# Mutations in a minibinder against a Streptomycetaceae plasmid stabilization system protein

The target, a plasmid stabilization system protein from Streptomycetaceae: MSHTVVWEHAAAEGLKRLRARYGDAVKPFVRAVNALGSDPEPPASSKLGGTSLRRLRVGDFRATYEIDGTRIAVKILTVGATPA

The starting minibinder: MEYSSEEAKKIAKKPLKIFLAIYASPEFKKYVKEVAKKNNISEGDVFEDVEEDYYEEVYKIRGDRKVLIYFISEFEALKSDPKALEEFLKENQ

Predicted structure:
Amino acid sequence: MSHTVVWEHAAAEGLKRLRARYGDAVKPFVRAVNALGSDPEPPASSKLGGTSLRRLRVGDFRATYEIDGTRIAVKILTVGATPA
Amino acid sequence: MEYSSEEAKKIAKKPLKIFLAIYASPEFKKYVKEVAKKNNISEGDVFEDVEEDYYEEVYKIRGDRKVLIYFISEFEALKSDPKALEEFLKENQ
């Protein structure tokens, strides 16, 4: 079952900052985040310990998200990067 | 309603100051390099492990999902903007 991927405001703002700093390097990460709709728990994702939130890692980039089984949605809550 | 957005931001502010100050310190950067070398992993992997510890600590202390989400969002925003981070750490509250 495919989930709708919803970019919440904070994540959309975070993505703007990542694009401003890292340019086109962000594109594979964005594709991977949007693919969570088809595969919400890929191998590159793990549960943030002690919480219901998940973190997807793609290279130096990461997203924090939540799977809403009631609405069949993946809510993208934050995005960011580790220092290189 | 557990916490308002305003309340969650207030609650998250103190741990943000503490953990971002550690994150930005030269001592922490040296620690990260040493751990990465000792364990043959990237510095990024070391940072991620520490960040997950910060997130778990905030959640255990505050117990509120909205507070944790605001903490993560602001932590990521400030660590990715060195000028904003420097300004944030200089402002005392």

Nothing was measured: all structures and effects on binding are model predictions.

## G44S

The binder's Gly44, in helix 3, only grazed the target's Thr82. Serine left predicted affinity essentially unchanged. Its hydroxyl formed a hydrogen bond to the target's Arg57, but the starting design remained the current lead.

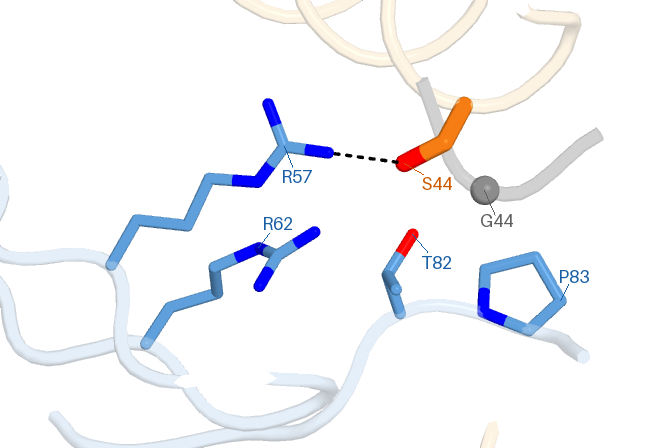
G44S near the target's Arg57, Arg62, Thr82 and Pro83, with the old side chain gray, the new one orange and target residues blue. Dashes in these pictures mark polar contacts in a single prediction; a bond that most other predictions lack is treated as absent in the text.

## R65Y/I72S

In binder helix 4, Arg65 formed a salt bridge with the target's Glu66, and Ile72 packed against its Thr78. Predicted affinity fell, and the mutant could not be placed confidently on the target. A rigid ring at 65 or the loss of hydrophobic bulk at 72 could have been responsible.

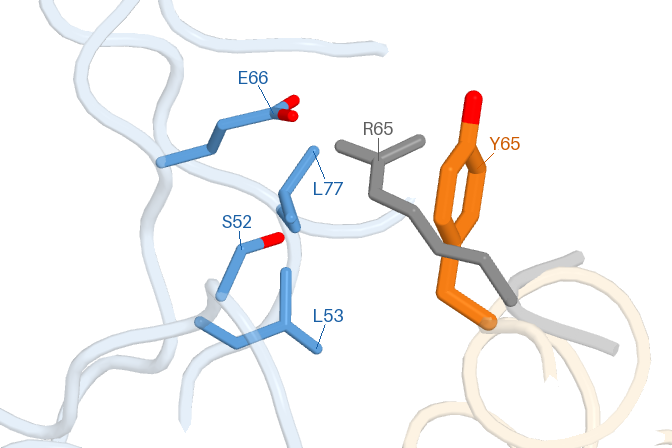
R65Y laid onto the earlier pose, with the target's Ser52, Leu53, Glu66 and Leu77.

## E56D/A77K

The binder's Glu56 (helix 3) rested on the target's Gly49, while Ala77 (helix 4) brushed the target's Arg17. The pair was computed to be neutral. The shorter Asp56 only skimmed the target's Leu48 and Gly49, and Lys77 packed against its Arg17, a contact between like charges that probably offered little.

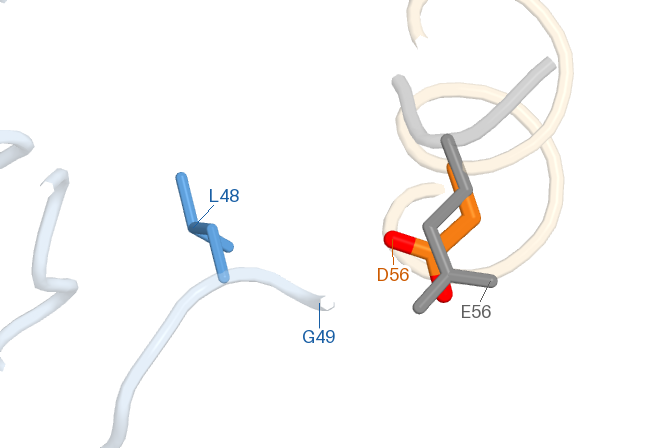
E56D beside the target's Leu48 and Gly49.

## F47L/E56S

Both mutations lay in binder helix 3, where Phe47 lay against the target's Pro83 and Glu56 against its Gly49. Predicted affinity held steady. Leu47 made no lasting contact and Ser56 hardly reached the target's Gly49, suggesting that neither original contact was essential here.

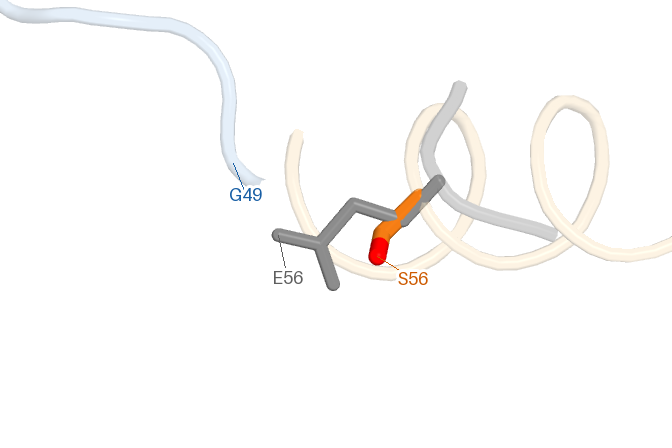
E56S beside the target's Gly49.

## L68I/S80A

In binder helix 4, Leu68 lightly touched the target's Thr51 and Leu53, and Ser80 made a backbone hydrogen bond with its Arg21. There was no clear predicted gain or loss. Ile68 stayed near the target's Leu53, while Ala80 lost the bond. The binder's Glu56 gained one to the backbone of the target's Gly49, possibly compensating.

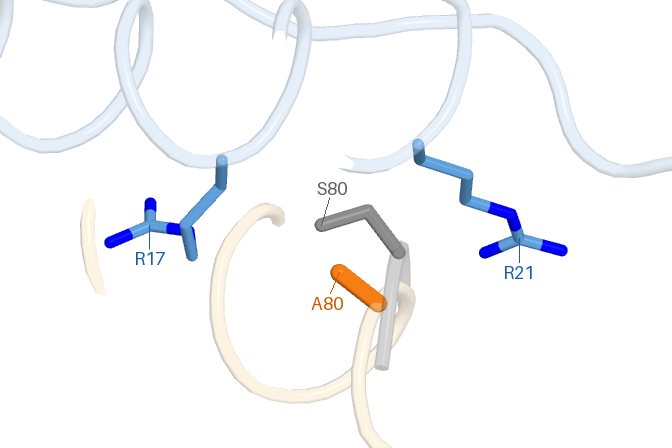
S80A near the target's Arg17 and Arg21.

## E56H/Y59L

Binder Glu56 and Tyr59, in helix 3, covered a target loop, the first at Gly49 and the second at Gly50 and Thr51. Predicted affinity barely moved. His56 kept the contact with the target's Gly49, and Leu59 kept only that with Thr51. Binder Ile69 gained packing on the target's Leu53 as binder Glu52 left its Leu48. The loop seemed to accept varied side chains.

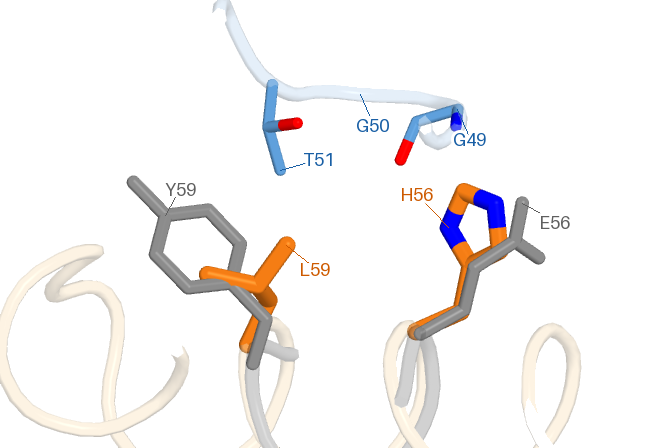
E56H and Y59L along the target's Gly49, Gly50 and Thr51.

## D45R/L68I

The binder's Asp45 (helix 3) just reached the target's Arg57, and Leu68 sat at the edge of the target's Thr51 and Leu53. This mutant was computed to be on a par with the current lead. Arg45 had no stable partner, Ile68 grazed the target's Leu53, and binder Glu48 stopped packing on the target's Arg55. Position 45 was probably too peripheral for charge reversal to matter.

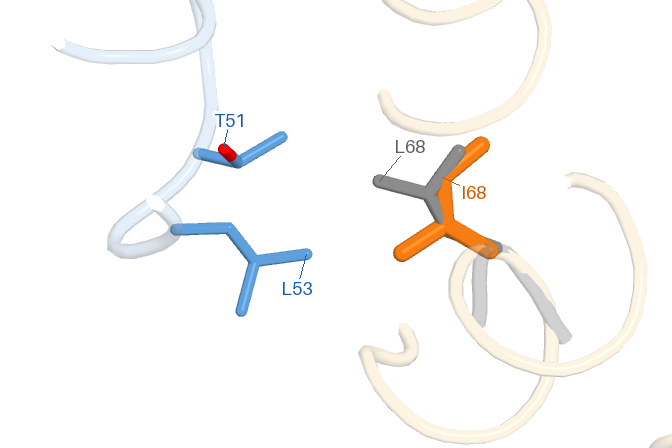
L68I near the target's Thr51 and Leu53.

## D45E

This mutation lengthened the binder's Asp45, marginally in contact with the target's Arg57, while keeping its charge. Predicted affinity was unchanged. Glu45 found no steady contact. Binder Glu48 lost its packing and salt bridge with the target's Arg55, perhaps offset by Leu68 settling onto the target's Leu53.

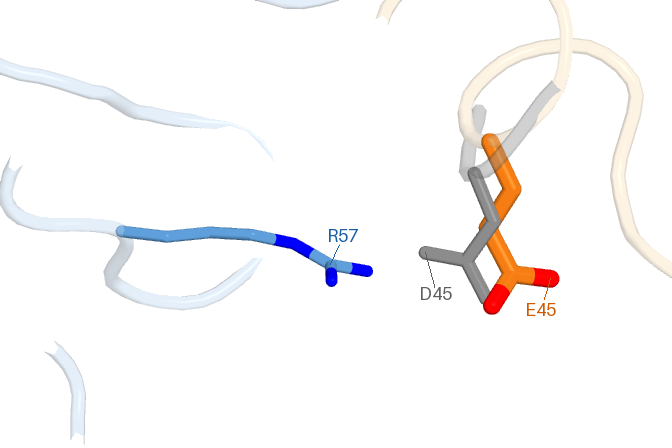
D45E near the target's Arg57.

## F47Y/R65Q

The binder's Phe47 packed on the target's Pro83, and Arg65 was paired with the target's Glu66. Predicted affinity rose sharply, and the mutant became the current lead.

Tyr47 retained the proline contact. Gln65 packed against the target's Thr51 and Leu53 and hydrogen-bonded to its Glu66 and Ser52, including the serine's backbone. Binder Ile69 also reached the target's Leu53, although Glu48 lost packing on the target's Arg55 and Ser80 lost its bond to the target's Arg21. A shorter, uncharged side chain at 65 plausibly fitted better than arginine, but neither mutation was tried alone.

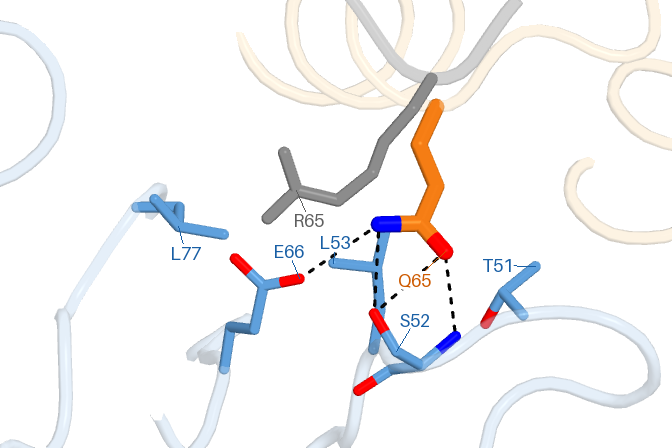
R65Q among the target's Thr51, Ser52, Leu53, Glu66 and Leu77.

## S80E

In the current lead, Ser80 only brushed the target's Arg17 and Arg21. Glutamate was computed to be neutral and was not kept. It added a salt bridge and a backbone hydrogen bond with the target's Arg21, plus a hydrogen bond to its Tyr22. Such polar contacts may barely repay the cost of displacing water.

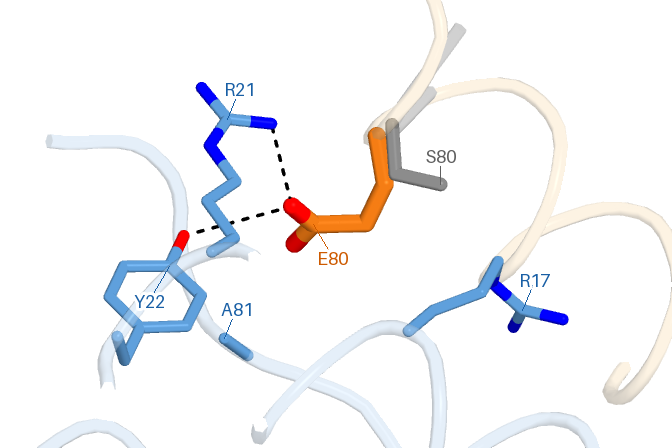
S80E with the target's Arg17, Arg21, Tyr22 and Ala81.

## Q65H/I69N

Binder Gln65 engaged the target's Thr51, Ser52, Leu53 and Glu66, and Ile69, one turn along, packed on the target's Leu53 and Leu77. The result was a large predicted loss. No reliable pose emerged. Asparagine probably suited the two leucines poorly, and the histidine ring may have crowded position 65.

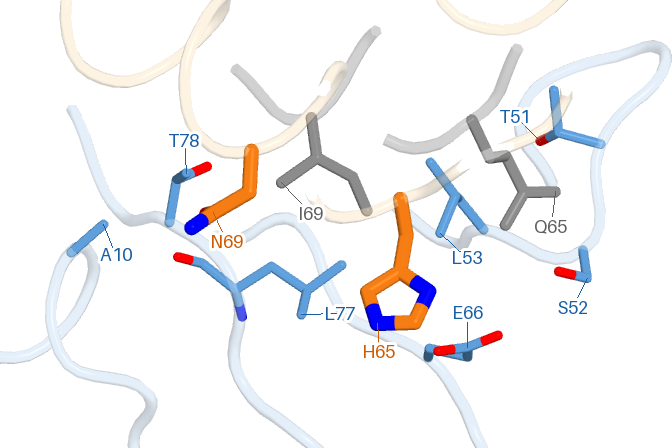
Q65H and I69N with the target's Thr51, Ser52, Leu53, Glu66 and Leu77.

## Y23V/G44T

The binder's Tyr23, in helix 1, lay against the target's Pro83, and Gly44 grazed its Thr82. Predicted affinity stayed level. Val23 lost contact, while Thr44 packed on the target's Thr82 and hydrogen-bonded to its Asp60. Binder Glu48 and Glu52 gained packing on the target's Arg55, and Ser80 bonded to its Arg17. Gains and losses may have cancelled.

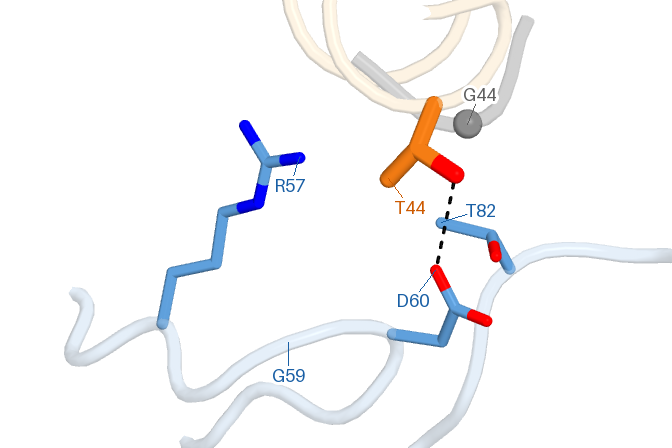
G44T near the target's Arg57, Gly59, Asp60 and Thr82.

## D49E/E51Q

In binder helix 3, Asp49 had no consistent target contact, and Glu51 formed a salt bridge with the target's Arg62. The pair was computed to be unfavorable.

Glu49 still had no partner, and Gln51 hydrogen-bonded to the target's Thr82. Binder Tyr23 and Tyr47 both left the target's Pro83, and Gln65 left its Thr51. New contacts from binder Glu48 to the target's Thr82, and from Glu52 and Glu76 to its Arg55, did not compensate. Removing a negative charge beside the target's arginines was the likelier cause, though it was not isolated.

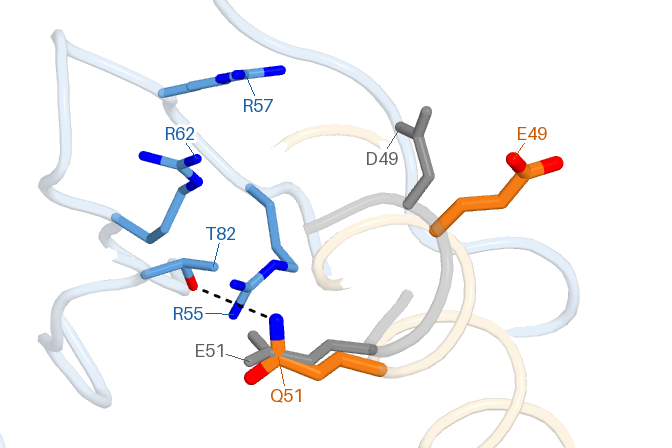
D49E and E51Q with the target's Arg55, Arg57, Arg62 and Thr82.

## L68Y

The binder's Leu68 packed against the target's Leu53 in the current lead. With tyrosine there, predicted affinity fell steeply. The complex could not be modelled with confidence. Since isoleucine had been tolerated earlier, the likely problem was a larger, partly polar ring in a space suited to an aliphatic side chain.

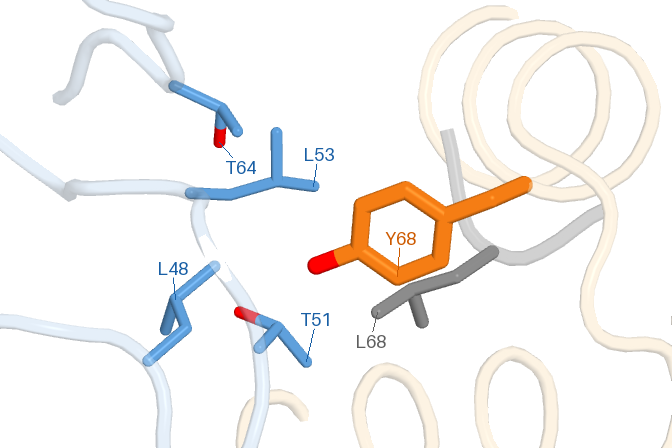
L68Y near the target's Leu48, Thr51, Leu53 and Thr64.

## E48I/Q65F

Binder Glu48, in helix 3, formed salt bridges with the target's Arg55 and Arg62 and packed on Arg57 and Arg62. Gln65 contacted the target's Thr51, Ser52, Leu53 and Glu66. Predicted affinity was far lower, and the binding pose was uncertain. Isoleucine could not pair with the arginines, and phenylalanine again put a ring at 65, so either could have been costly.

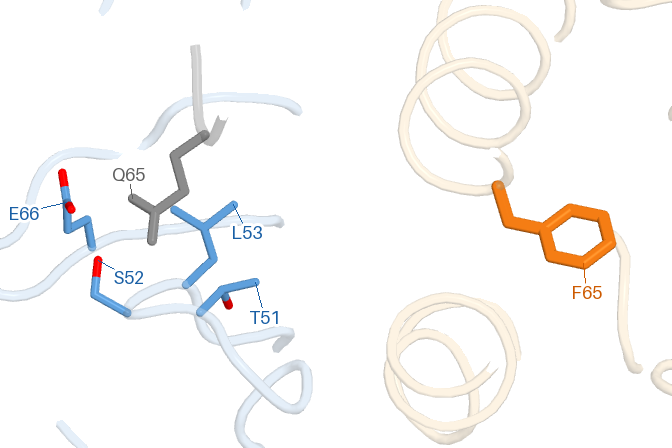
Q65F laid onto the earlier pose, with the target's Thr51, Ser52, Leu53 and Glu66.

## Y55D/E76Y

The binder's Tyr55 (helix 3) lay against the target's Arg55. Glu76 (helix 4) packed on the target's Gly80 and hydrogen-bonded to the backbone of its Ala81. A large predicted loss followed, with no dependable pose. Aspartate gave up a broad packing surface, and tyrosine may have been too bulky against the target's strand.

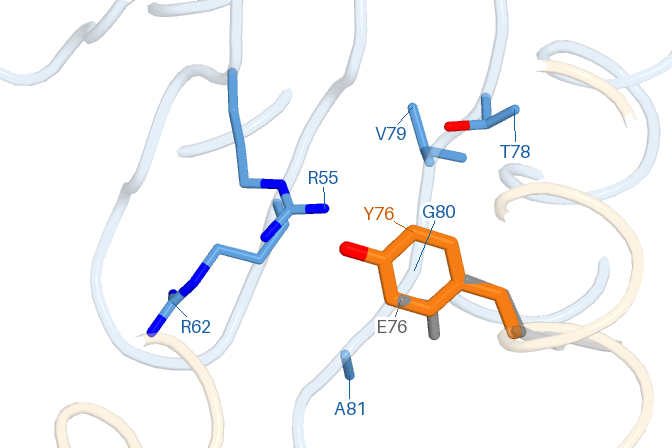
E76Y near the target's Arg55, Arg62, Thr78, Val79, Gly80 and Ala81.

## Y23I/Q65T

Binder Tyr23 rested on the target's Pro83, and Gln65 combined packing with hydrogen bonds to the target's Ser52 and Glu66. Predicted affinity was about the same, and the current lead stood. Ile23 lost contact, and Thr65 kept only packing on the target's Leu53. Glutamine's hydrogen bonds therefore appeared dispensable; being compact and uncharged may have mattered more.

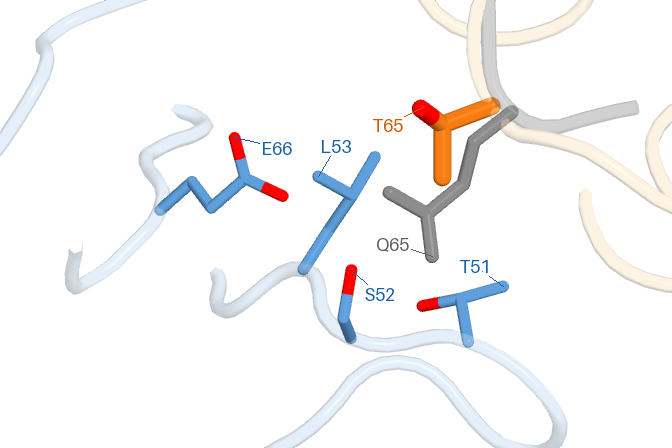
Q65T with the target's Thr51, Ser52, Leu53 and Glu66.

## G44S with Tyr47 and Gln65

Binder Gly44, still only grazing the target's Thr82, was again changed to serine. Predicted affinity rose, making this mutant the current lead.

Ser44 hydrogen-bonded to the target's Arg57, Asp60 and Thr82. Binder Tyr47 added packing on the target's Thr82, while Glu48 lost packing on its Arg57. The same mutation had been neutral in the starting design, so F47Y/R65Q may have positioned the serine to reach more partners.

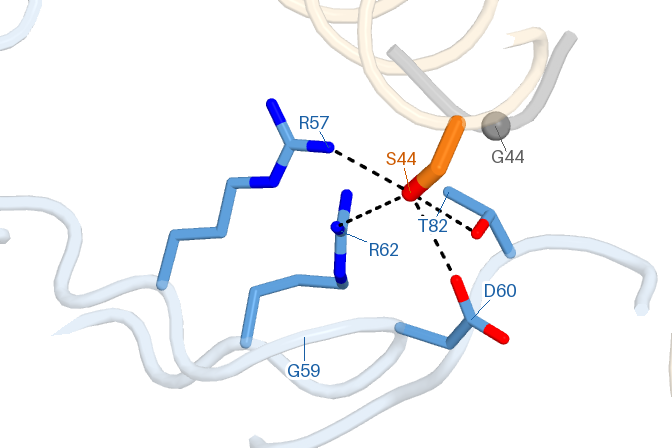
G44S among the target's Arg57, Gly59, Asp60, Arg62 and Thr82.

## E43K/E48D

In binder helix 3, Glu43 made no lasting target contact, and Glu48 formed salt bridges with the target's Arg55 and Arg62. The pair gave a predicted gain and was carried forward.

Lys43 just reached the target's Ala84. Asp48 kept both salt bridges and also paired with and packed against the target's Arg57, while binder Glu52 gained packing on the target's Arg55. Ser44 lost its hydrogen bonds, so the gain did not rest on them. The shorter acid probably sat better among the arginines, although Lys43 may have contributed.

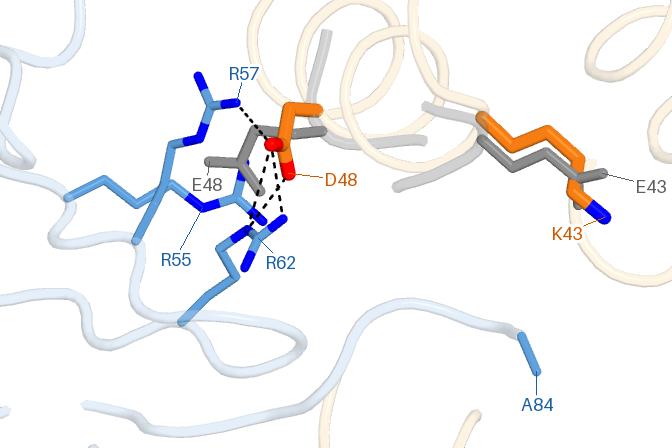
E43K and E48D with the target's Arg55, Arg57, Arg62 and Ala84.

## The design and its interface

The best design carried E43K/G44S/F47Y/E48D/R65Q, with a confidently modelled interface and a predicted affinity far higher than at the start.

Its sequence: MEYSSEEAKKIAKKPLKIFLAIYASPEFKKYVKEVAKKNNISKSDVYDDVEEDYYEEVYKIRGDQKVLIYFISEFEALKSDPKALEEFLKENQ

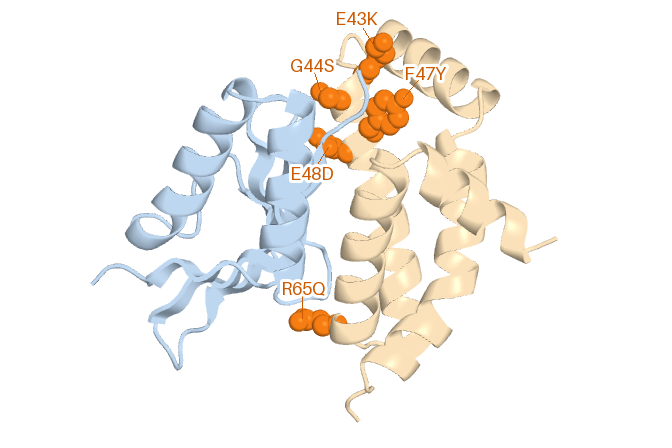
The final complex, with the target pale blue, the binder pale orange and side chains that differ from the start as orange spheres.

The predictions favor acidic side chains on binder helix 3 facing the target's Arg55, Arg57 and Arg62. Asp48 paired with all three, supported by Glu51, Glu52 and the more replaceable Asp45. Both mutants that removed the charge at 48 or 51 had lower predicted affinity, though each carried a second mutation.

On binder helix 4, they favor a compact, uncharged polar residue at 65, glutamine or threonine, and aliphatic residues at 68, 69 and 72 against the target's Leu53, Leu77 and Thr78. They also support keeping binder Tyr55, Glu76 and Tyr47, with serine at 44 in this background. Binder positions 23, 45, 56, 59, 77 and 80 tolerated change.

The predictions argue most directly against tyrosine at 68. Judging from paired mutations, they also disfavor rings at 65 or 76, small polar residues at 69 or 72, and aspartate at 55.